# Mutating an antibody against a Kurthia YopX domain protein

The target is the YopX protein domain-containing protein from Kurthia.

Target sequence: MGNYRTGDKVVIRKDLIIDKWYDGLVWCKWKEHLKHLDYAVIVDVYGDGIYMIENGWVISELMIHQDK

Starting antibody Fv, with each chain numbered sequentially: VH: EVQLVESGGGVVQPGRSLRLSCAASGFTVSDYDMHWVRQAPGRGLEWVAVIRSSGGTTHYVDSVKGRFTISRDNSKNTLYLQMNSLRAEDTAVYFCASEGEDAGDTINYWGQGTLVTVSS VL: DIQMTQSPSSLSASVGDRVTITCRASQSIRFSLNWYQQKPGKAPNLLIFAARALHSGVPSRFSGSGSGTEFTLTISSLQPEDFAAYYCLQKRSYPYTFGQGTRLEIK

Predicted structure:
């Protein structure tokens, strides 16, 4: 079950490790630039904690920074 | 402009070896997962191998494990497939491809293929 | 290994038709499915990734749906340039596996 909905602003974790798996998705080198975003907007919800953010990037909930 | 150009195909006897090359321009091969995909004449696509962008981790389809080796030379921006102990069932057009899971700013490019024919 | 079964294997249709192609996975692949188009003598081109996301530059008449084990590619109004072979690819786990393909021919 995922915590986010379309329109939510999320921050990508800075400590993601290239080639490590996060809930069935691998963090790939070509996603590293996402760490530089102030925030990313959820544009689609796939279910099971999997999301698409703006510009077509697919991320898991484990890739999202949990902050207040 | 992005281009992938395969070379090294040809006609060989069973048991022999070939090395395929894939020269890339317009992007850096080490930044993306690079794949080989083959297609036997008149048949469907078969994924063969990948070399991962970081660490150089490789994976293969079972039918080629121990015989084929995927590699890259970053100084030449070139992907390779070393094919040893070739069999008739390896006859196919071999495509190199870059591929990502996401399409936002992603390169997804294929070469035009090189034909490998294994026959006595 | 995950087997991908595509249906139909071939299909005849007319310009303007709505066409549906299905892939079924032997076990759940969640959303990790791509669709490709291939014209004779050419390399495949990506149409759809992540089950339903349109690749850049792909016409909006193409759409993808499904998750888990059953997936559908739909062409809402067939155009002359759409007559080609279509393949699904699962990217959930290695080895990646293609469906056997669907040949879409002009009626």
């Amino acid at each position: 079950m995922g915590n986010y909905r379309t329109g939510d602003k999320v921050v990508i974790r800075k400590d993601l490790i290239i080639d490590k798996w996060y809930d069935g998705l691998v963090w790939c080198k070509w996603k590293e630039h996402l760490k530089h975003l102030d925030y990313a907007v959820i544009v689609d919800v796939y279910g099971d904690g999997i999301y698409m953010i703006e510009n077509g990037w697919v991320i898991s909930e484990l890739m999202i920074h949990q902050d207040k | 402009e992005v281009q992938l150009v395969e070379s090294g195909g040809g006609v060989v006897q069973p048991g022999r070896s070939l090395r395929l090359s894939c020269a890339a321009s317009g992007f850096t091969v080490s930044d993306y997962d690079m794949h080989w995909v083959r297609q036997a004449p008149g048949r469907g696509l078969e994924w063969v191998a990948v070399i991962r962008s970081s660490g150089g981790t490789t994976h293969y389809v079972d039918s080629v494990k121990g015989r084929f080796t995927i590699s890259r030379d970053n100084s030449k921006n070139t992907l390779y497939l070393q094919m040893n102990s070739l069999r008739a069932e390896d006859t196919a057009v071999y495509f190199c491809a870059s591929e990502g899971e996401d399409a936002g700013d992603t390169i997804n490019y294929w070469g035009q293929g090189t034909l490998v024919t294994v026959s006595s | 290994d995950i087997q991908m079964t595509q249906s139909p294997s071939s299909l005849s249709a007319s310009v303007g038709d709505r066409v549906t192609i299905t892939c079924r996975a032997s076990q759940s692949i969640r959303f990790s499915l791509n669709w490709y188009q291939q014209k004779p003598g050419k390399a495949p081109n990506l149409l759809i990734f992540a089950a339903r996301a349109l690749h850049s530059g792909v016409p909006s008449r193409f759409s993808g749906s499904g998750s888990g084990t059953e997936f559908t590619l739909t062409i809402s109004s067939l155009q002359p340039e759409d007559f080609a072979a279509y393949y699904c690819l699962q990217k959930r786990s290695y080895p990646y596996t293609f469906g056997q393909g669907t040949r879409l021919e002009i009626k």

All structures and binding changes described here are computed predictions, not experimental observations.

## Design 1: heavy G104->F / light A53->G

Heavy G104, in CDR-H3, grazes target G56 and W57, while light A53, in CDR-L2, grazes target Y46 and M52. Incorporating these mutations is predicted to leave affinity about the same.

The phenylalanine rests against target N55, G56 and W57, but heavy S54 leaves target I18, perhaps offsetting that gain. The starting antibody remains the template, the best design so far and the basis for the next.

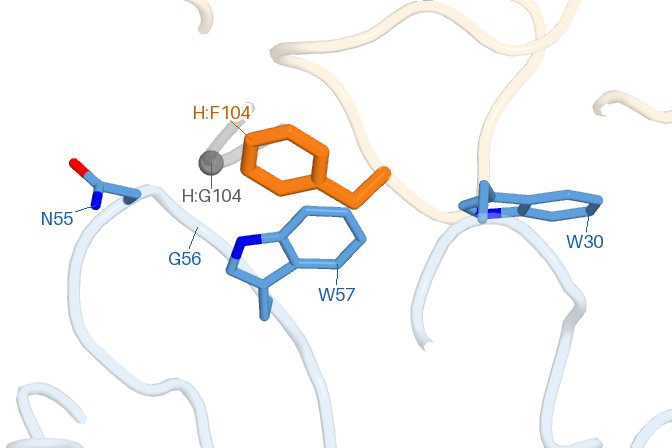
Heavy G104->F near target W30, N55, G56 and W57, with the old residue gray, the new orange and the target blue. Each close-up shows one of several predicted models, with close polar atoms joined by dashes; the text follows the consensus of the predictions, so the two can differ.

## Design 2: light R30->W / light F31->M

In CDR-L1, R30 forms a salt bridge with target D23, hydrogen bonds to the D23 and D48 backbones and touches I50. Light F31 lies against target L25, Y46, I50 and V58. As a result of these mutations, predicted affinity decreases.

No reliable pose emerges, so lost charge pairing is only a possible cause. The template stays.

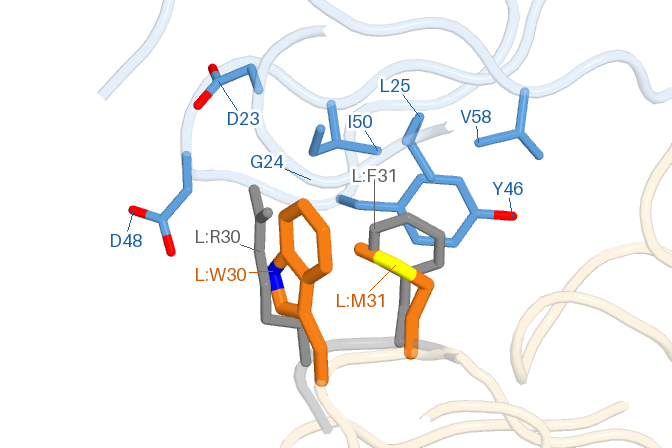
Light R30->W / F31->M with target D23, L25, Y46, D48, I50 and V58.

## Design 3: heavy E99->S / light F31->P

Heavy E99, in CDR-H3, brushes target W30, and light F31 covers its hydrophobic patch. Should these mutations be adopted, the target is expected to be held about equally tightly.

Serine meets target W30, proline meets target G24 and I50, and light S32 bonds to the target G24 backbone. Light R30 and A50 lose backbone hydrogen bonds, so gains and losses may cancel. Neither mutation is kept.

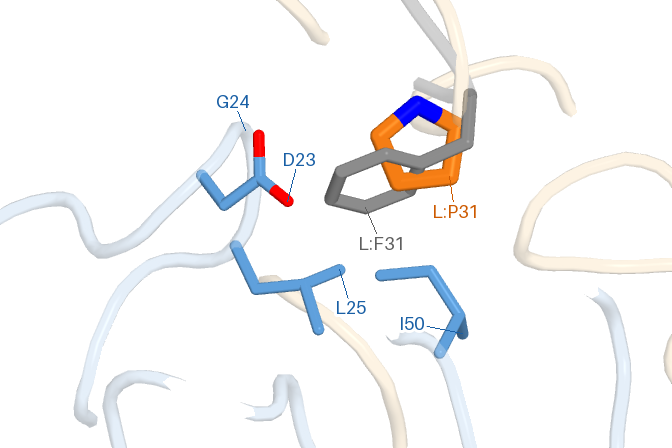
Light F31->P with target D23, G24, L25 and I50.

## Design 4: light F49->Y

This framework phenylalanine leans on target M52. The predicted outcome of the mutation is a more stable complex.

Tyrosine keeps that contact and hydrogen bonds to the target G56 backbone, while heavy D105 gains contact with target W30. The added hydroxyl probably supplies a polar anchor without sacrificing the ring's packing. This becomes the template.

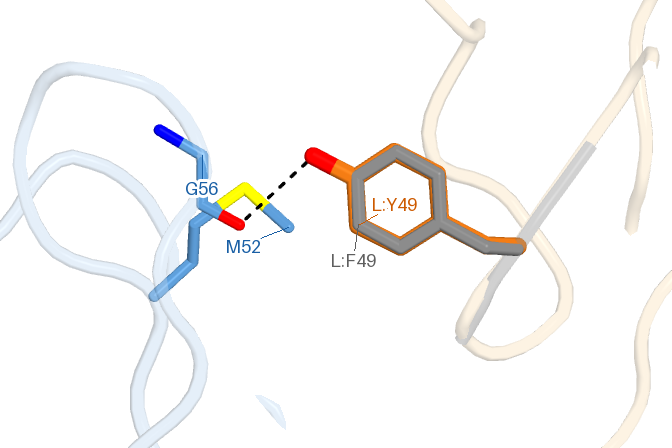
Light F49->Y with target M52 and G56.

## Design 5: heavy A103->L / light R52->H

Heavy A103, in CDR-H3, contacts target G56 and W57. Light R52, in CDR-L2, forms a salt bridge with target D44, bonds to the V45 backbone and lies against Y46. The modelled effect on affinity is strongly detrimental.

The pose is uncertain, but histidine, shorter and mostly neutral, seems a poor substitute for arginine beside an acid. Leucine may also contribute. Both are discarded.

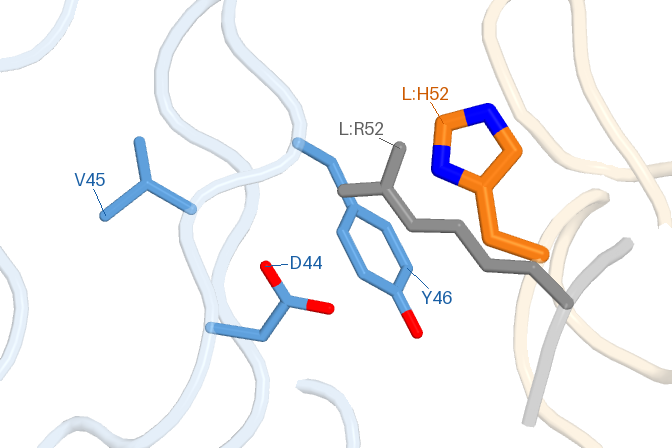
Light R52->H with target D44, V45 and Y46.

## Design 6: heavy S54->D / heavy D102->R

S54, in CDR-H2, touches target I18, and D102, in CDR-H3, skims target W57. For this pair, the predicted binding verdict is unfavorable.

The new aspartate sits against target D19, where like charges may repel, and arginine still only skims target W57. Heavy D33 and E99 also lose target W30, although heavy D31 gains it. The template stands.

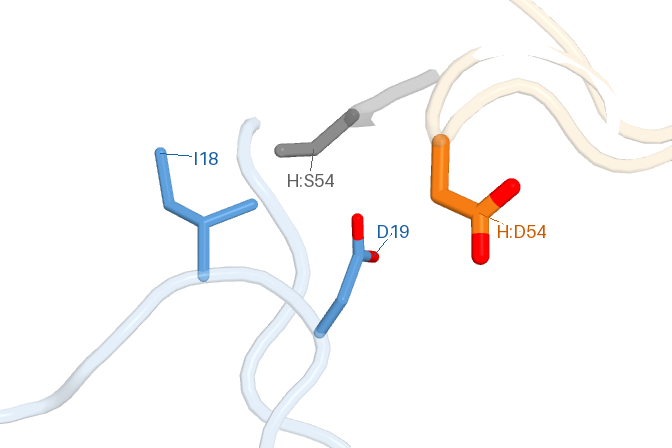
Heavy S54->D with target I18 and D19.

## Design 7: heavy T106->L / light A51->I

Neither T106 in CDR-H3 nor A51 in CDR-L2 touches the target consistently. Incorporating both mutations is predicted to boost affinity.

Isoleucine reaches target Y46, plausibly burying more of its ring, while leucine makes no lasting contact. Light R30 also gains a bond to the target D48 backbone. The two contributions cannot be separated, and both mutations enter the template.

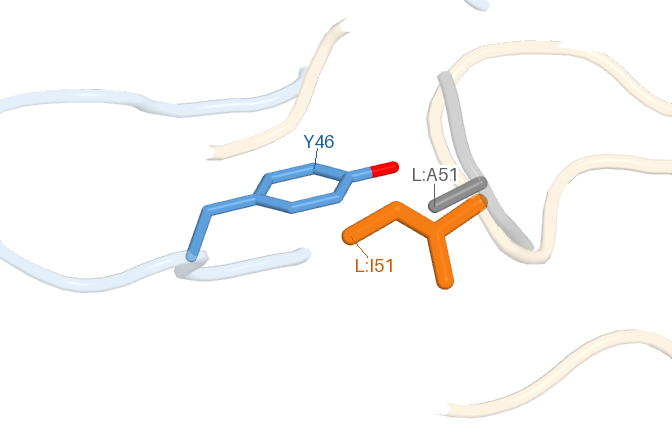
Light A51->I with target Y46.

## Design 8: light Y49->K / light Y94->V

Light Y49 engages target M52 and G56, whereas Y94, in CDR-L3, has no stable target contact. As a result of these mutations, computed affinity falls sharply.

Neither replacement engages the target, and heavy R52 loses its salt bridge to target D19. Removing the light Y49 anchor is a likely cause, though valine could act indirectly. The template is retained.

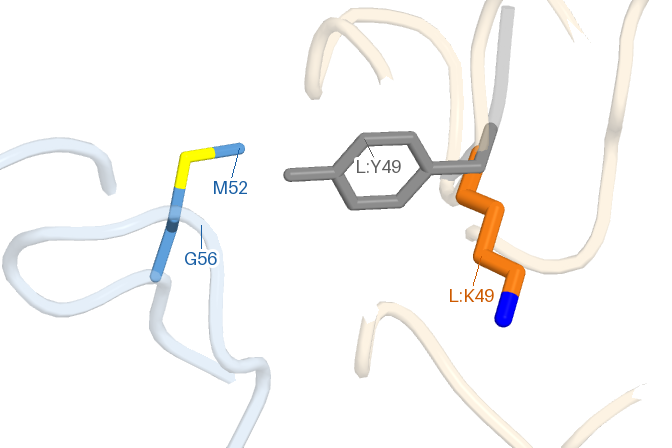
Light Y49->K with target M52 and G56.

## Design 9: heavy E99->I / heavy G100->M

In CDR-H3, E99 rests against target W30, which heavy G100 only brushes. With these mutations adopted, the target is predicted to be held about as tightly.

Methionine picks up target W30 as heavy position 99 releases it, and the salt bridge to target K31 passes from heavy D105 to D102. These look like even trades, and the template stays.

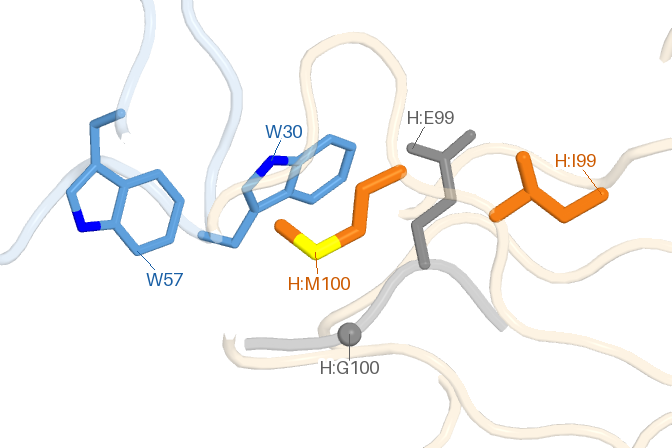
Heavy E99->I / G100->M with target W30 and W57.

## Design 10: heavy G100->P / heavy D105->P

Heavy G100 grazes target W30, and D105, also in CDR-H3, forms a salt bridge with target K31. The computed outcome is a stabilized complex.

The pose shifts: heavy P105 meets target W57, heavy D31 gains a backbone hydrogen bond with target W30, and heavy P100 has no persistent contact. Prolines restrict backbone motion and may hold the loop in a shape worth more than the lost salt bridge. Both are carried forward.

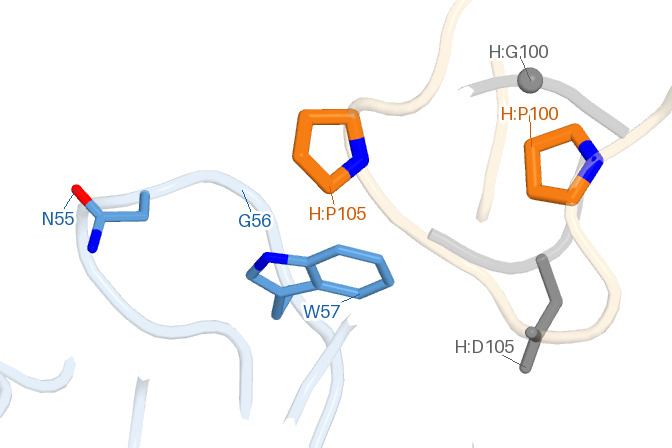
Heavy G100->P / D105->P with target N55, G56 and W57.

## Design 11: heavy R52->L / light A50->I

Heavy R52, in CDR-H2, skims target W21 and V26. Light A50, in CDR-L2, touches target Y46 and bonds to it through its own backbone. The expected effect on affinity is severely detrimental.

Leucine makes no lasting contact. Isoleucine keeps target Y46 and adds V58, but light F31 loses both, suggesting that the larger residue crowds its neighbor. Neither is kept.

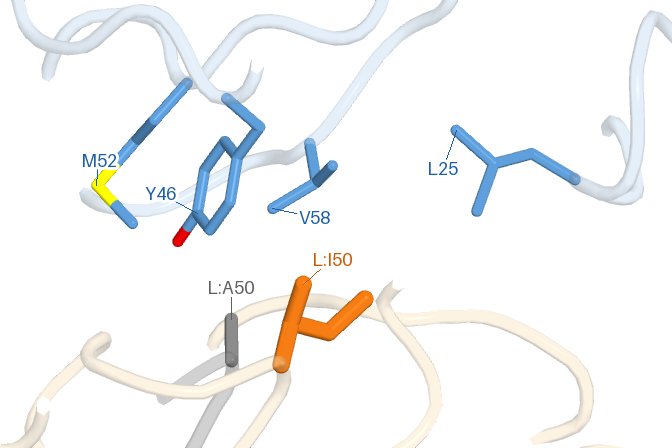
Light A50->I with target L25, Y46, M52 and V58.

## Design 12: heavy E101->T / heavy G104->S

Within CDR-H3, E101 contacts target V26, and heavy G104 grazes target G56 and W57. Here the predicted binding verdict is favorable.

Threonine settles against target C28 and serine against target W57. Heavy P100 gains packing and a backbone hydrogen bond with target W30, and light R30 gains a salt bridge with target D48. Compact side chains may seat the loop better. Both join the template.

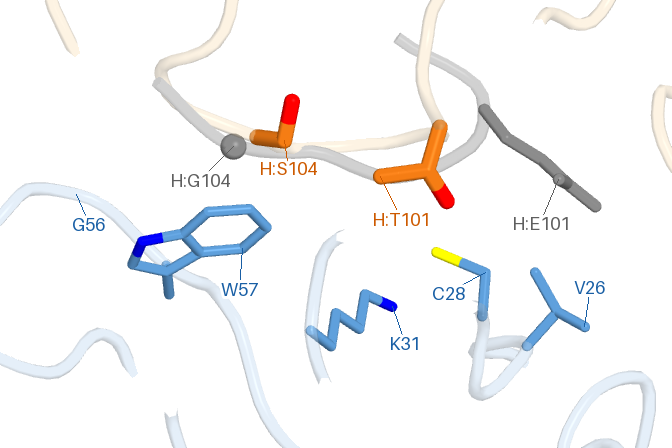
Heavy E101->T / G104->S with target V26, C28, K31, G56 and W57.

## Design 13: heavy D102->G / light R30->K

Heavy D102 has no regular target partner, while light R30 pairs with target D23 and D48 and touches I50. Incorporating these mutations is predicted to reduce affinity greatly.

Lysine scarcely reaches target D48, suggesting that charge alone cannot replace arginine's broad guanidinium group. Glycine may also loosen CDR-H3, since heavy P100 loses target W30. The template stands.

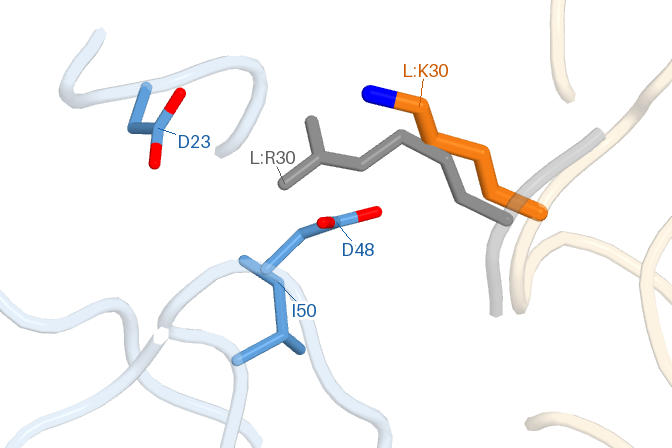
Light R30->K with target D23, D48 and I50.

## Design 14: heavy T101->K / heavy A103->L

Heavy T101 touches target C28, and heavy A103 now touches target V58. As a result of these mutations, modelled affinity drops steeply.

Lysine gains a salt bridge with target D19, yet leucine only grazes target V58 and heavy P100 loses target W30. The extra bulk probably unseats the loop. Both are discarded.

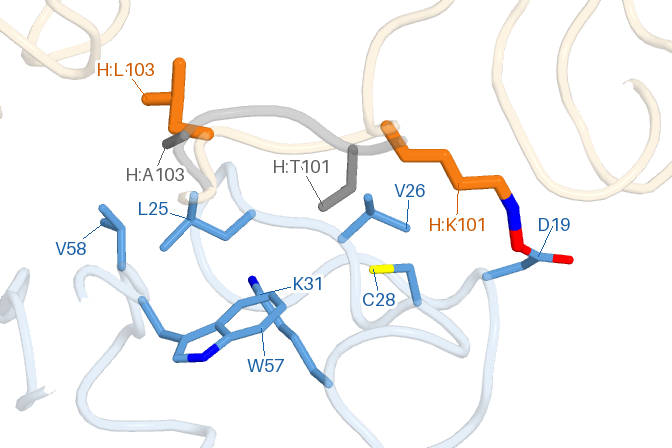
Heavy T101->K / A103->L with target D19, V26, C28 and V58.

## Design 15: light L33->F / light I51->A

L33, in CDR-L1, makes no consistent target contact, and light I51 rests on target Y46. Should these mutations be adopted, the target is expected to be held far more weakly.

Neither new residue engages the target. Losing the isoleucine contact fits design 7, but phenylalanine could also disturb CDR-L1 from within. The template stays.

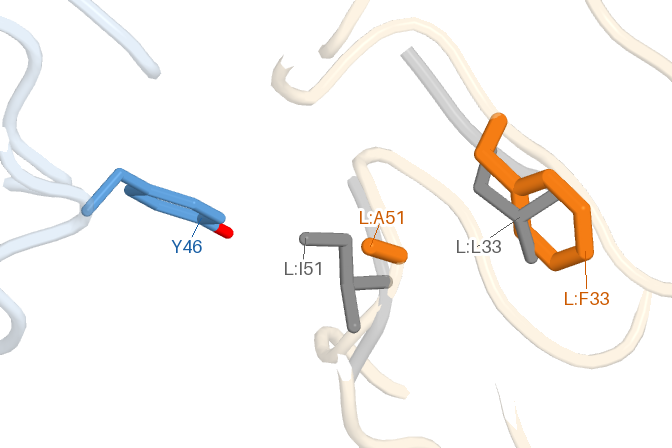
Light L33->F / I51->A with target Y46.

## Design 16: heavy L106->A / light R30->Y

Heavy L106 now lies against target W30 and W57, while light R30 bridges target D23 and D48. The predicted outcome is a greatly destabilized complex.

Both positions lose their contacts, and heavy P100, T101 and A103 also give up interactions. Lost hydrophobic packing, lost charge pairing or both may be responsible. Neither mutation is kept.

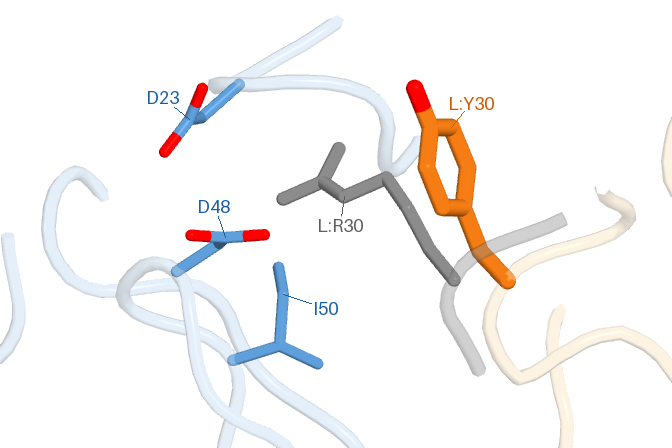
Light R30->Y with target D23, D48 and I50.

## Design 17: light Y49->F

Light Y49 hydrogen bonds to the target G56 backbone. The computed effect of this reversal on affinity is strongly detrimental.

Phenylalanine merely brushes target G56, and CDR-H3 contacts rearrange, with heavy P100 losing target W30. Like design 4, this isolates the hydroxyl and points to its hydrogen bond as the reason. The template keeps tyrosine.

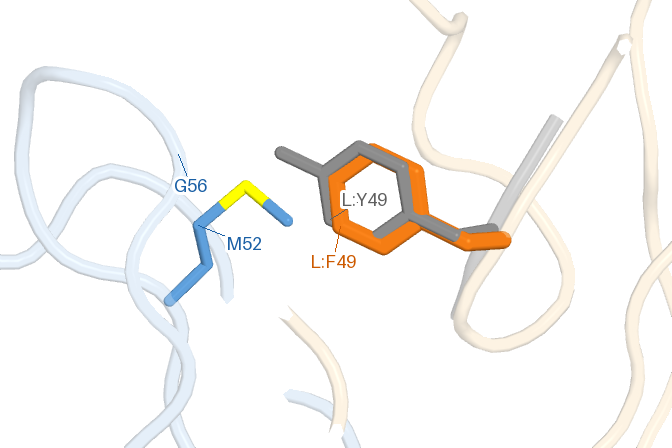
Light Y49->F with target M52 and G56.

## Design 18: light R30->Y / light R52->Q

Light R30 pairs with target D23 and D48, and light R52 with target D44. For these mutations, the predicted binding verdict is highly unfavorable.

The antibody cannot be placed reliably, but removing both positive partners of these acids is a plausible explanation. The template is unchanged.

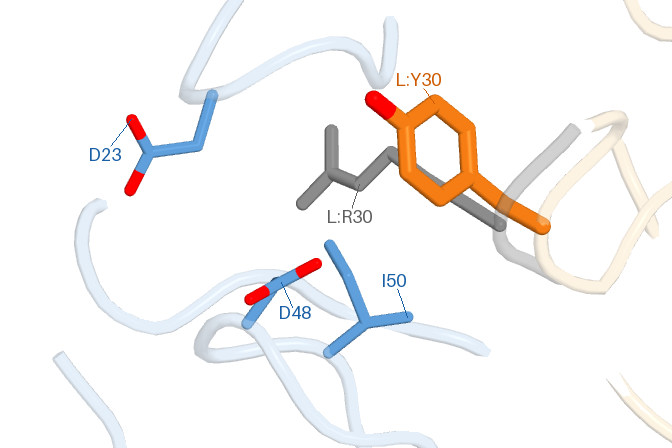
Light R30->Y with target D23, D48 and I50.

## The best design and what the predictions favor

Design 12 is the best overall, with far better predicted binding than the start. It carries heavy G100->P / E101->T / G104->S / D105->P / T106->L and light F49->Y / A51->I.

Final sequence: VH: EVQLVESGGGVVQPGRSLRLSCAASGFTVSDYDMHWVRQAPGRGLEWVAVIRSSGGTTHYVDSVKGRFTISRDNSKNTLYLQMNSLRAEDTAVYFCASEPTDASPLINYWGQGTLVTVSS VL: DIQMTQSPSSLSASVGDRVTITCRASQSIRFSLNWYQQKPGKAPNLLIYAIRALHSGVPSRFSGSGSGTEFTLTISSLQPEDFAAYYCLQKRSYPYTFGQGTRLEIK

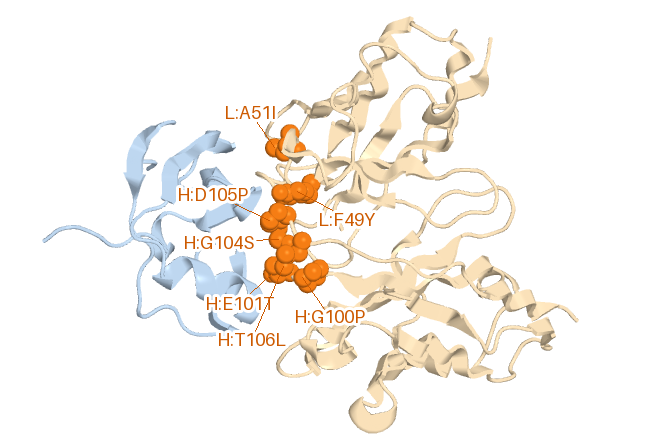
The final complex, with the target pale blue, the antibody pale orange and the mutated side chains as orange spheres.

On the light chain, the predictions favor arginine at 30 for target D23 and D48, and at 52 for target D44, although neither was mutated alone. Around target Y46 they favor a small residue at light 50 and a hydrophobic one at light 51, while light F31 appears more replaceable. The clearest preference is tyrosine at light 49, bonded to the target G56 backbone.

On the heavy chain, they favor a compact, proline-containing CDR-H3, with P100, S104, P105 and hydrophobic L106 covering target W30 and W57. Small residues at heavy 101 and 103 meet target C28 and V58, while acidic heavy D31 and aromatic Y32 engage target K29 and W30.

The predictions argue against replacing those light arginines, removing the light Y49 hydroxyl, enlarging light 50 or heavy 103, or placing an acid beside target D19. Apart from light 49, these lessons are inferred from paired mutations and modelled contacts.